# Editing a minibinder against UPF0235 protein COU77_04095

The starting design is an 89-residue minibinder that rests its first and third helices against UPF0235 protein COU77_04095 from Candidatus Peregrinibacteria. All structures and binding effects here are computed, not measured.

Target: MLQIFHQQLKDNGVVTFTVRVRPHASESRVTGFLDDGSVKIQLAAAAEGGKANREVTRFLAKEFDVPFGNIEMLSGKTNRVKVVRIRM

Starting design: SSSESELEERNERTRALSKILISQMRSLIRDNLRESSDPRFKAQLARIEREVDDYERKLGSIPPSDYQRLYNELSAVLVRLDRLVDANQ

Folding the sequences together gives this model.
């Protein structure tokens, strides 16, 4: 589902894209894409207290097989759309 | 032949990623232009939008060997756009 981003990370050591997160789900998973290509992710975490950011970082680290510290989440105050940068 | 095919596929994936980044940046810019009445912030967004438009034009005219460099530059613009939006909140 995220093959284009996996391949970019493998080829260039870094990939950047946007995600839209939905907290309070029973499990964390990719649920699709928005029309602008943003990755939709549901999260098994609460929305507040940095919990959503930690869970999406944990999820992406597992998904891309990289250390937790190699995920950079850039986000505004609203947290609706997040810019993600993943490094090898 | 097989190596050439793999390079063409890699170049096309990089081009597709660049188109996705452009779409994502335009969506973020459009949403913030719609929501804000701050003329200074709107002028900054318009400047970045012109950069994005220039990159889209370049993507249509550069050789495939330059697609990775262009993708890296677009990624840096997206990070800068995100920081601008975050600072305005």

The binder's first helix runs from the target's helical Ile4, Phe5 and Gln8 to its loop residue Asp36. The third crosses target strands bearing Thr18, Leu74 and Val83. Each mutant is compared with the parent, the best design so far.

## L78F

What does L78F do in the third helix? It is predicted to weaken binding greatly. Binder Leu78 packs against target Thr18 and Val83, whereas the mutant cannot be placed reliably. The larger ring may fit poorly among its present neighbours.

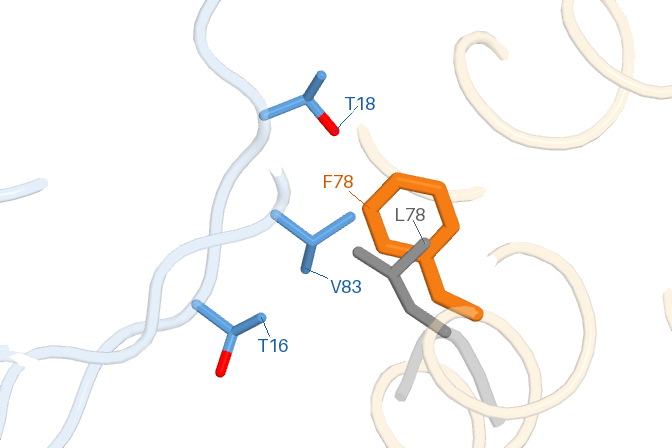
L78F beside target Thr16, Thr18 and Val83, with the old side chain gray, the new one orange and target residues blue. In every panel, a dashed line is a polar contact in that particular model; the discussion ignores those that don't recur across predictions.

## S75D

How does S75D fare, one turn away? The predicted effect is positive. Binder Ser75 only grazes target Thr16, while aspartate hydrogen-bonds to it and forms a salt bridge with target Arg85. That pairing probably outweighs the hydrogen bonds lost elsewhere. This mutant becomes the parent.

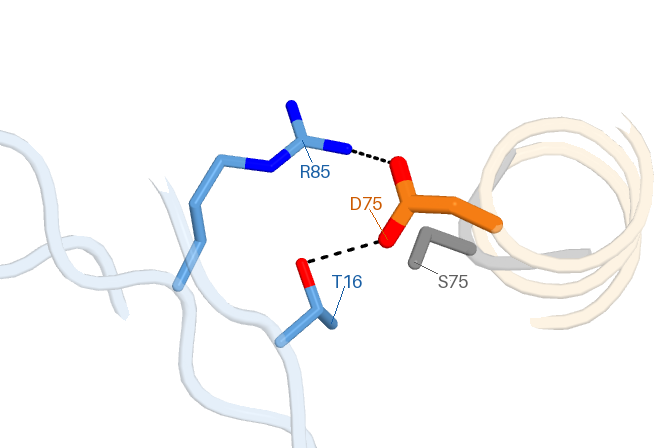
S75D with target Thr16 and Arg85.

## L78F + D86G

What happens with L78F + D86G? The modelled interaction gets much weaker. In the parent, binder Leu78 meets target Val83 and binder Asp86 brushes target Lys77. The mutant has no dependable pose, and glycine's low helix propensity could add to any strain from the ring.

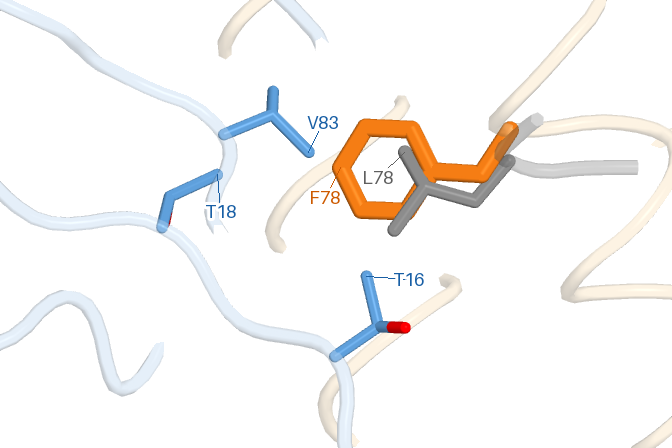
L78F with target Thr16, Thr18 and Val83.

## I20N + Q24I

How does the first helix take I20N + Q24I? The pair is predicted to impair binding severely, leaving the pose uncertain. Binder Ile20 packs against target Ile4, and binder Gln24 hydrogen-bonds to the backbone of target Thr18 and Gly37. Asparagine is less hydrophobic and isoleucine's side chain cannot hydrogen-bond, so either could be responsible.

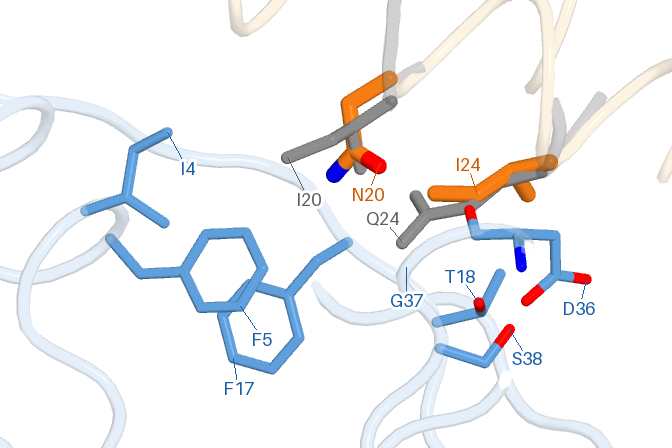
I20N + Q24I near target Ile4, Thr18 and Gly37.

## L17A + D86K

What follows from L17A + D86K? This mutant is expected to be a weaker binder. Binder Leu17 covers target Ile4, Phe5 and Gln8, but alanine reaches only Gln8. Binder Lys86 settles against target Ser75. Lost hydrophobic packing is a plausible cause, though the edits are not separated.

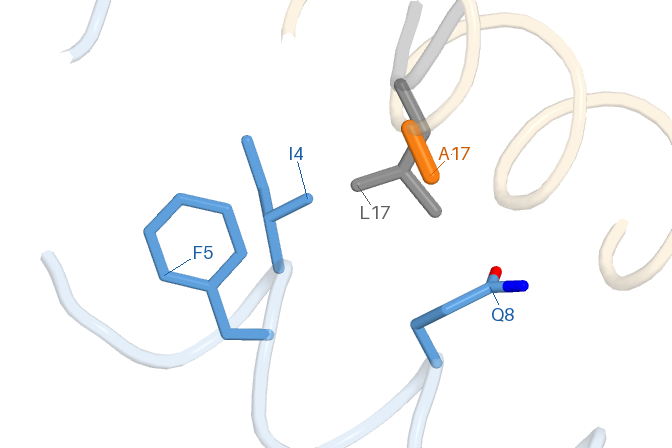
L17A with target Ile4, Phe5 and Gln8.

## L78F

What does L78F do alone, now that the parent carries Asp75? The predicted effect is again strongly negative. Binder Leu78's contact with target Val83 gives way to an unresolved pose, so this edit can do the damage without D86G.

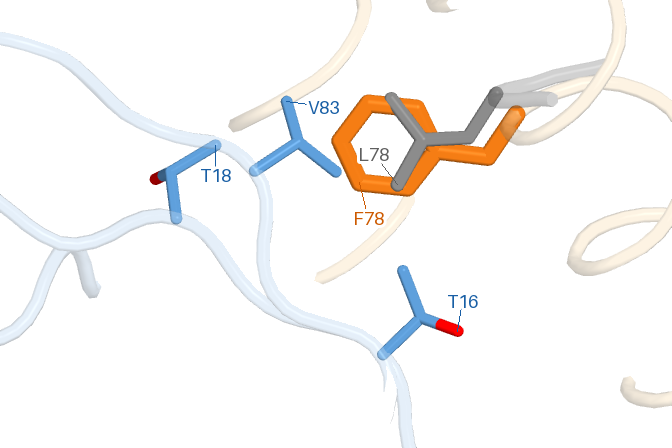
L78F near target Thr16, Thr18 and Val83.

## A16F + S27A

Where does A16F + S27A lead in the first helix? The modelled interaction gets weaker. Binder Phe16 packs against target Met1 and Ile4, where alanine only skims Ile4. Binder Ala27 still touches target Asp36 but lacks serine's hydrogen bond to it, a loss the extra packing may not repay.

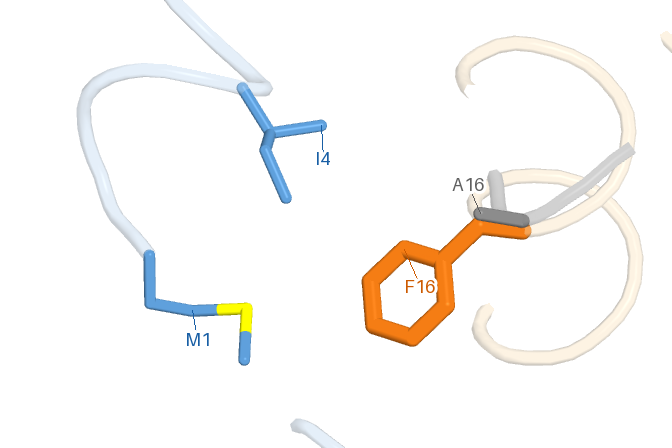
A16F with target Met1 and Ile4.

## D31H + D82E

What comes of D31H + D82E? It is predicted to weaken binding sharply, and no trustworthy pose emerges. Binder Asp31 has no lasting target contact, while binder Asp82 lies against target Leu74 and Ser75. A longer acid could be awkward there, but the histidine may also contribute.

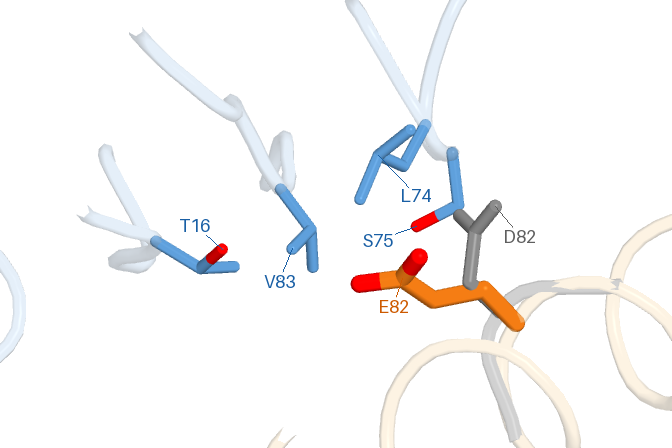
D82E with target Leu74, Ser75 and Val83.

## Q68R + D75S

How does the third helix respond to Q68R + D75S? The predicted effect is negative. Binder Arg68 keeps glutamine's hydrogen bond to target Asn12 and adds one to its backbone. Restoring binder Ser75, however, removes the links to target Thr16 and Arg85, which probably explains the decline, given the S75D result.

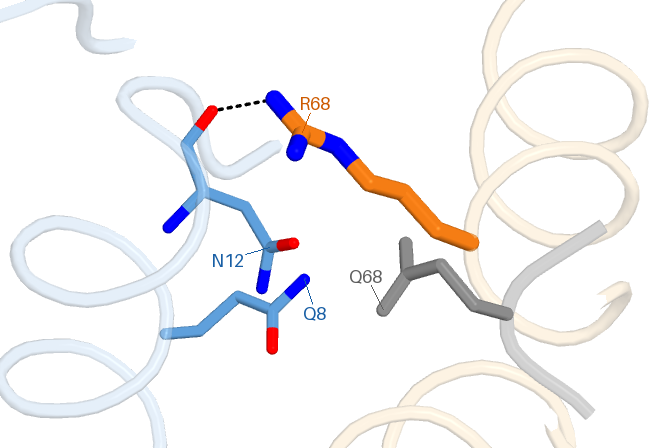
Q68R with target Gln8 and Asn12.

## T14M

What about T14M in the first helix? Predicted binding is essentially unchanged. Binder Thr14 makes no steady target contact, and methionine only brushes target Gln8, suggesting a peripheral position. The parent stays.

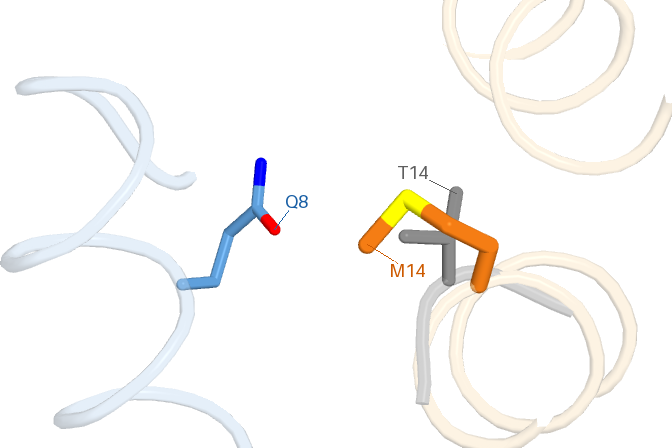
T14M with target Gln8.

## R10K + S23D

What is the effect of R10K + S23D? The pair is predicted to impair binding. Binder Lys10 touches target Asp11 without arginine's salt bridge. Binder Asp23, like serine, sits against target Asp36, but now brings like charges together. Both changes could be electrostatically costly.

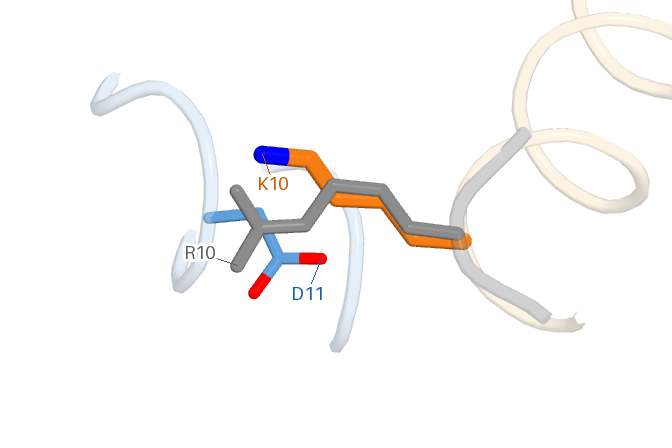
R10K with target Asp11.

## R10Y + Y71E

How does R10Y + Y71E turn out? The mutant is expected to be a far weaker binder, with no convincing placement. It gives up both binder Arg10's salt bridge to target Asp11 and the ring of binder Tyr71, which rests on target Gln8. Their shares of the loss are unknown.

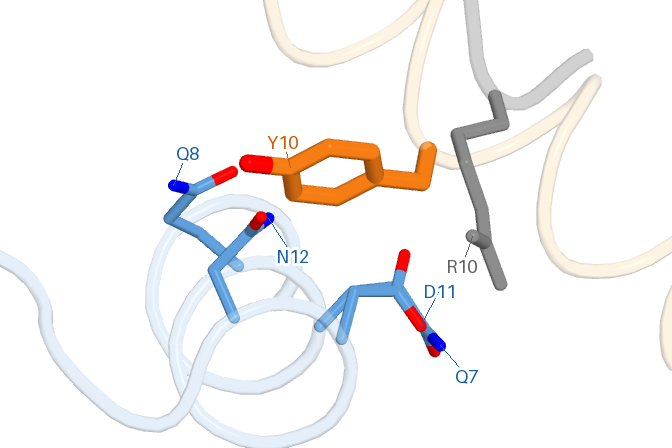
R10Y laid onto the parent's pose, near target Gln7, Gln8, Asp11 and Asn12.

## Y71S

What does Y71S do by itself? The modelled interaction gets much weaker, and the pose becomes doubtful. Serine is probably too small to replace binder Tyr71's packing on target Gln8. A need for the ring would also fit the mutant carrying Y71E.

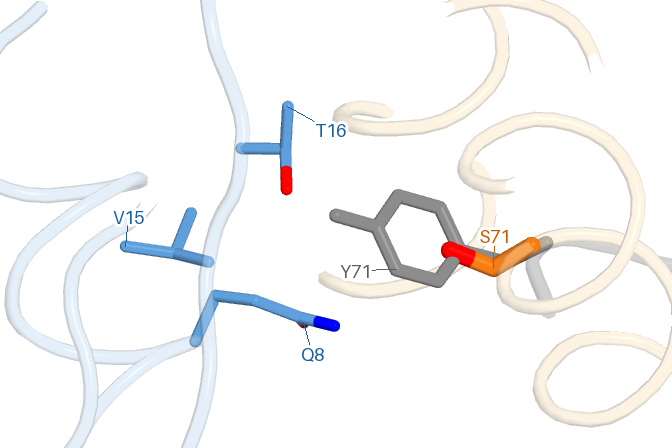
Y71S with target Gln8, Val15 and Thr16.

## Q24D + L28I

And Q24D + L28I in the first helix? The predicted effect is strongly negative, with no settled pose. Binder Leu28 scarcely meets target Val83, whereas binder Gln24 bonds to the backbone of target Thr18 and Gly37. Aspartate, like isoleucine earlier, lacks glutamine's reach and side-chain donor, though neither replacement is tested alone.

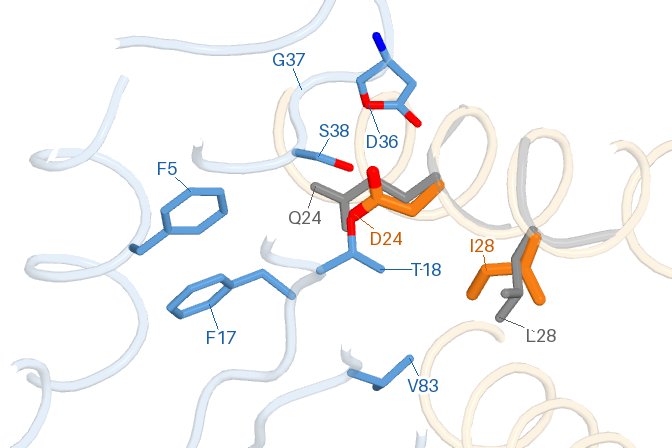
Q24D + L28I laid onto the parent's pose, near target Thr18, Gly37 and Val83.

## V79Y

How does V79Y fare over the target's strands? It is predicted to weaken binding. Binder Val79 just touches target Arg85, while tyrosine packs against both Arg85 and Leu74. Binder Ile20 loses contact with target Ile4, but the contacts do not clearly explain the result.

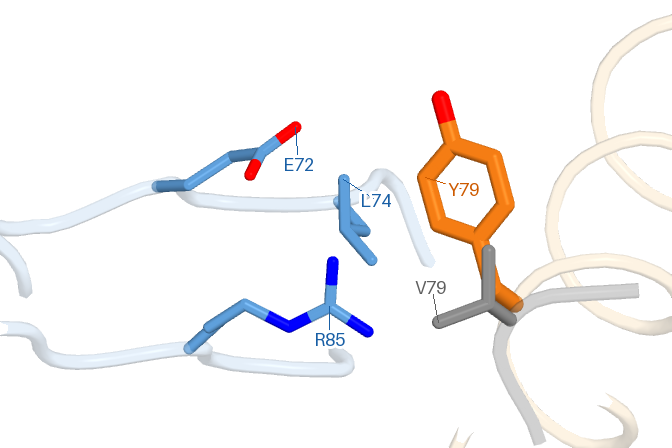
V79Y with target Glu72, Leu74 and Arg85.

## A16W + L21H

What does A16W + L21H bring? The modelled interaction gets weaker. Binder Trp16 and His21 turn glancing contacts into packing on target Ile4 and Thr16, respectively. Meanwhile, binder Ile20 leaves Ile4 and binder Gln24 loses its bond to the target's Thr18 backbone, so the new side chains may displace the helix.

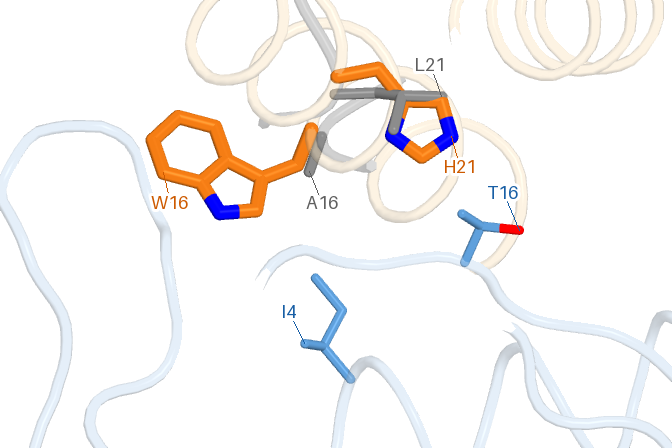
A16W + L21H with target Ile4 and Thr16.

## I20F

What happens with I20F alone? It is predicted to impair binding heavily. Binder Ile20 packs against target Ile4, but with phenylalanine no reliable complex forms in the model. Together with the mutant carrying I20N, this suggests that shape matters here, perhaps alongside hydrophobicity.

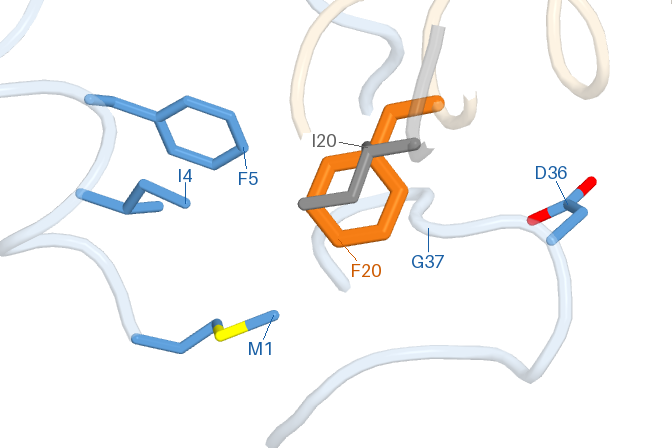
I20F near target Met1, Ile4 and Phe5.

## L78F + D82A

What does L78F + D82A do? It is predicted to strengthen binding greatly, and both edits are kept. Binder Phe78 spreads over target Thr16, Thr18 and Val83, where leucine meets only Val83. Binder Ala82 packs against target Leu74 and Val83, replacing aspartate's contacts with Leu74 and Ser75. Binder Val79 and Val85 also gain packing.

Every earlier Phe78 mutant retains Asp82, one turn away. A small, uncharged neighbour may make room for the ring and let the helix sit closer. D82A is never tried alone, so whether it needs the ring is unknown.

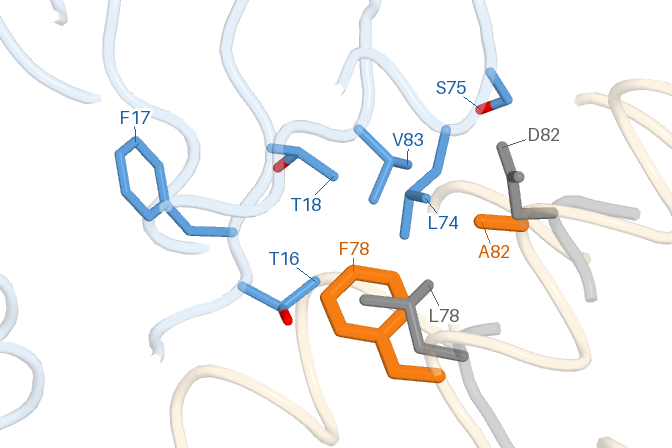
L78F + D82A with target Thr16, Thr18, Leu74 and Val83.

## What this target wants from a binder

The best design carries S75D + L78F + D82A. It has a confidently modelled interface and is expected to be a far stronger binder than the start.

Final design: SSSESELEERNERTRALSKILISQMRSLIRDNLRESSDPRFKAQLARIEREVDDYERKLGSIPPSDYQRLYNELDAVFVRLARLVDANQ

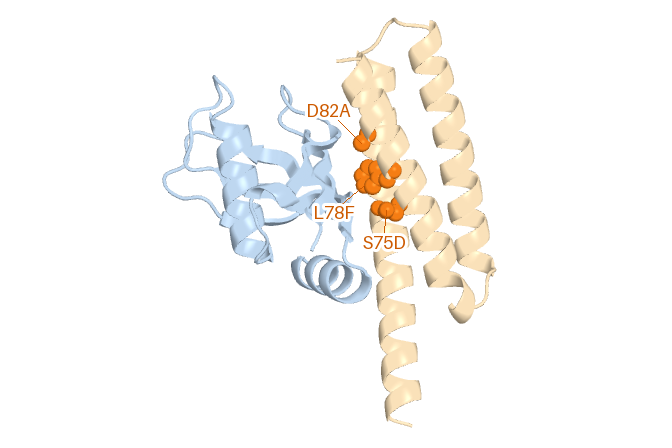
The final complex, with the target pale blue, the binder pale orange and side chains that differ from the start as orange spheres.

On the binder's third helix, the predictions favor an acid at 75 facing target Thr16 and Arg85, tyrosine at 71 against target Gln8, and phenylalanine at 78 paired with alanine at 82 over the target's strands.

On the first helix, they favor aliphatic Leu17 and Ile20 against target Ile4 and Phe5, and Gln24 for bonding to the target backbone. Binder Arg10 and Arg13 complement target Asp11, and binder Ser27 bonds to target Asp36. Apart from position 20, this support comes from paired edits or contacts alone.

The predictions argue against Phe78 beside Asp82, serine at 71, and aromatic rings at binder positions 20 and 79. More tentatively, they disfavor bulk at binder position 16 and an acid facing target Asp36.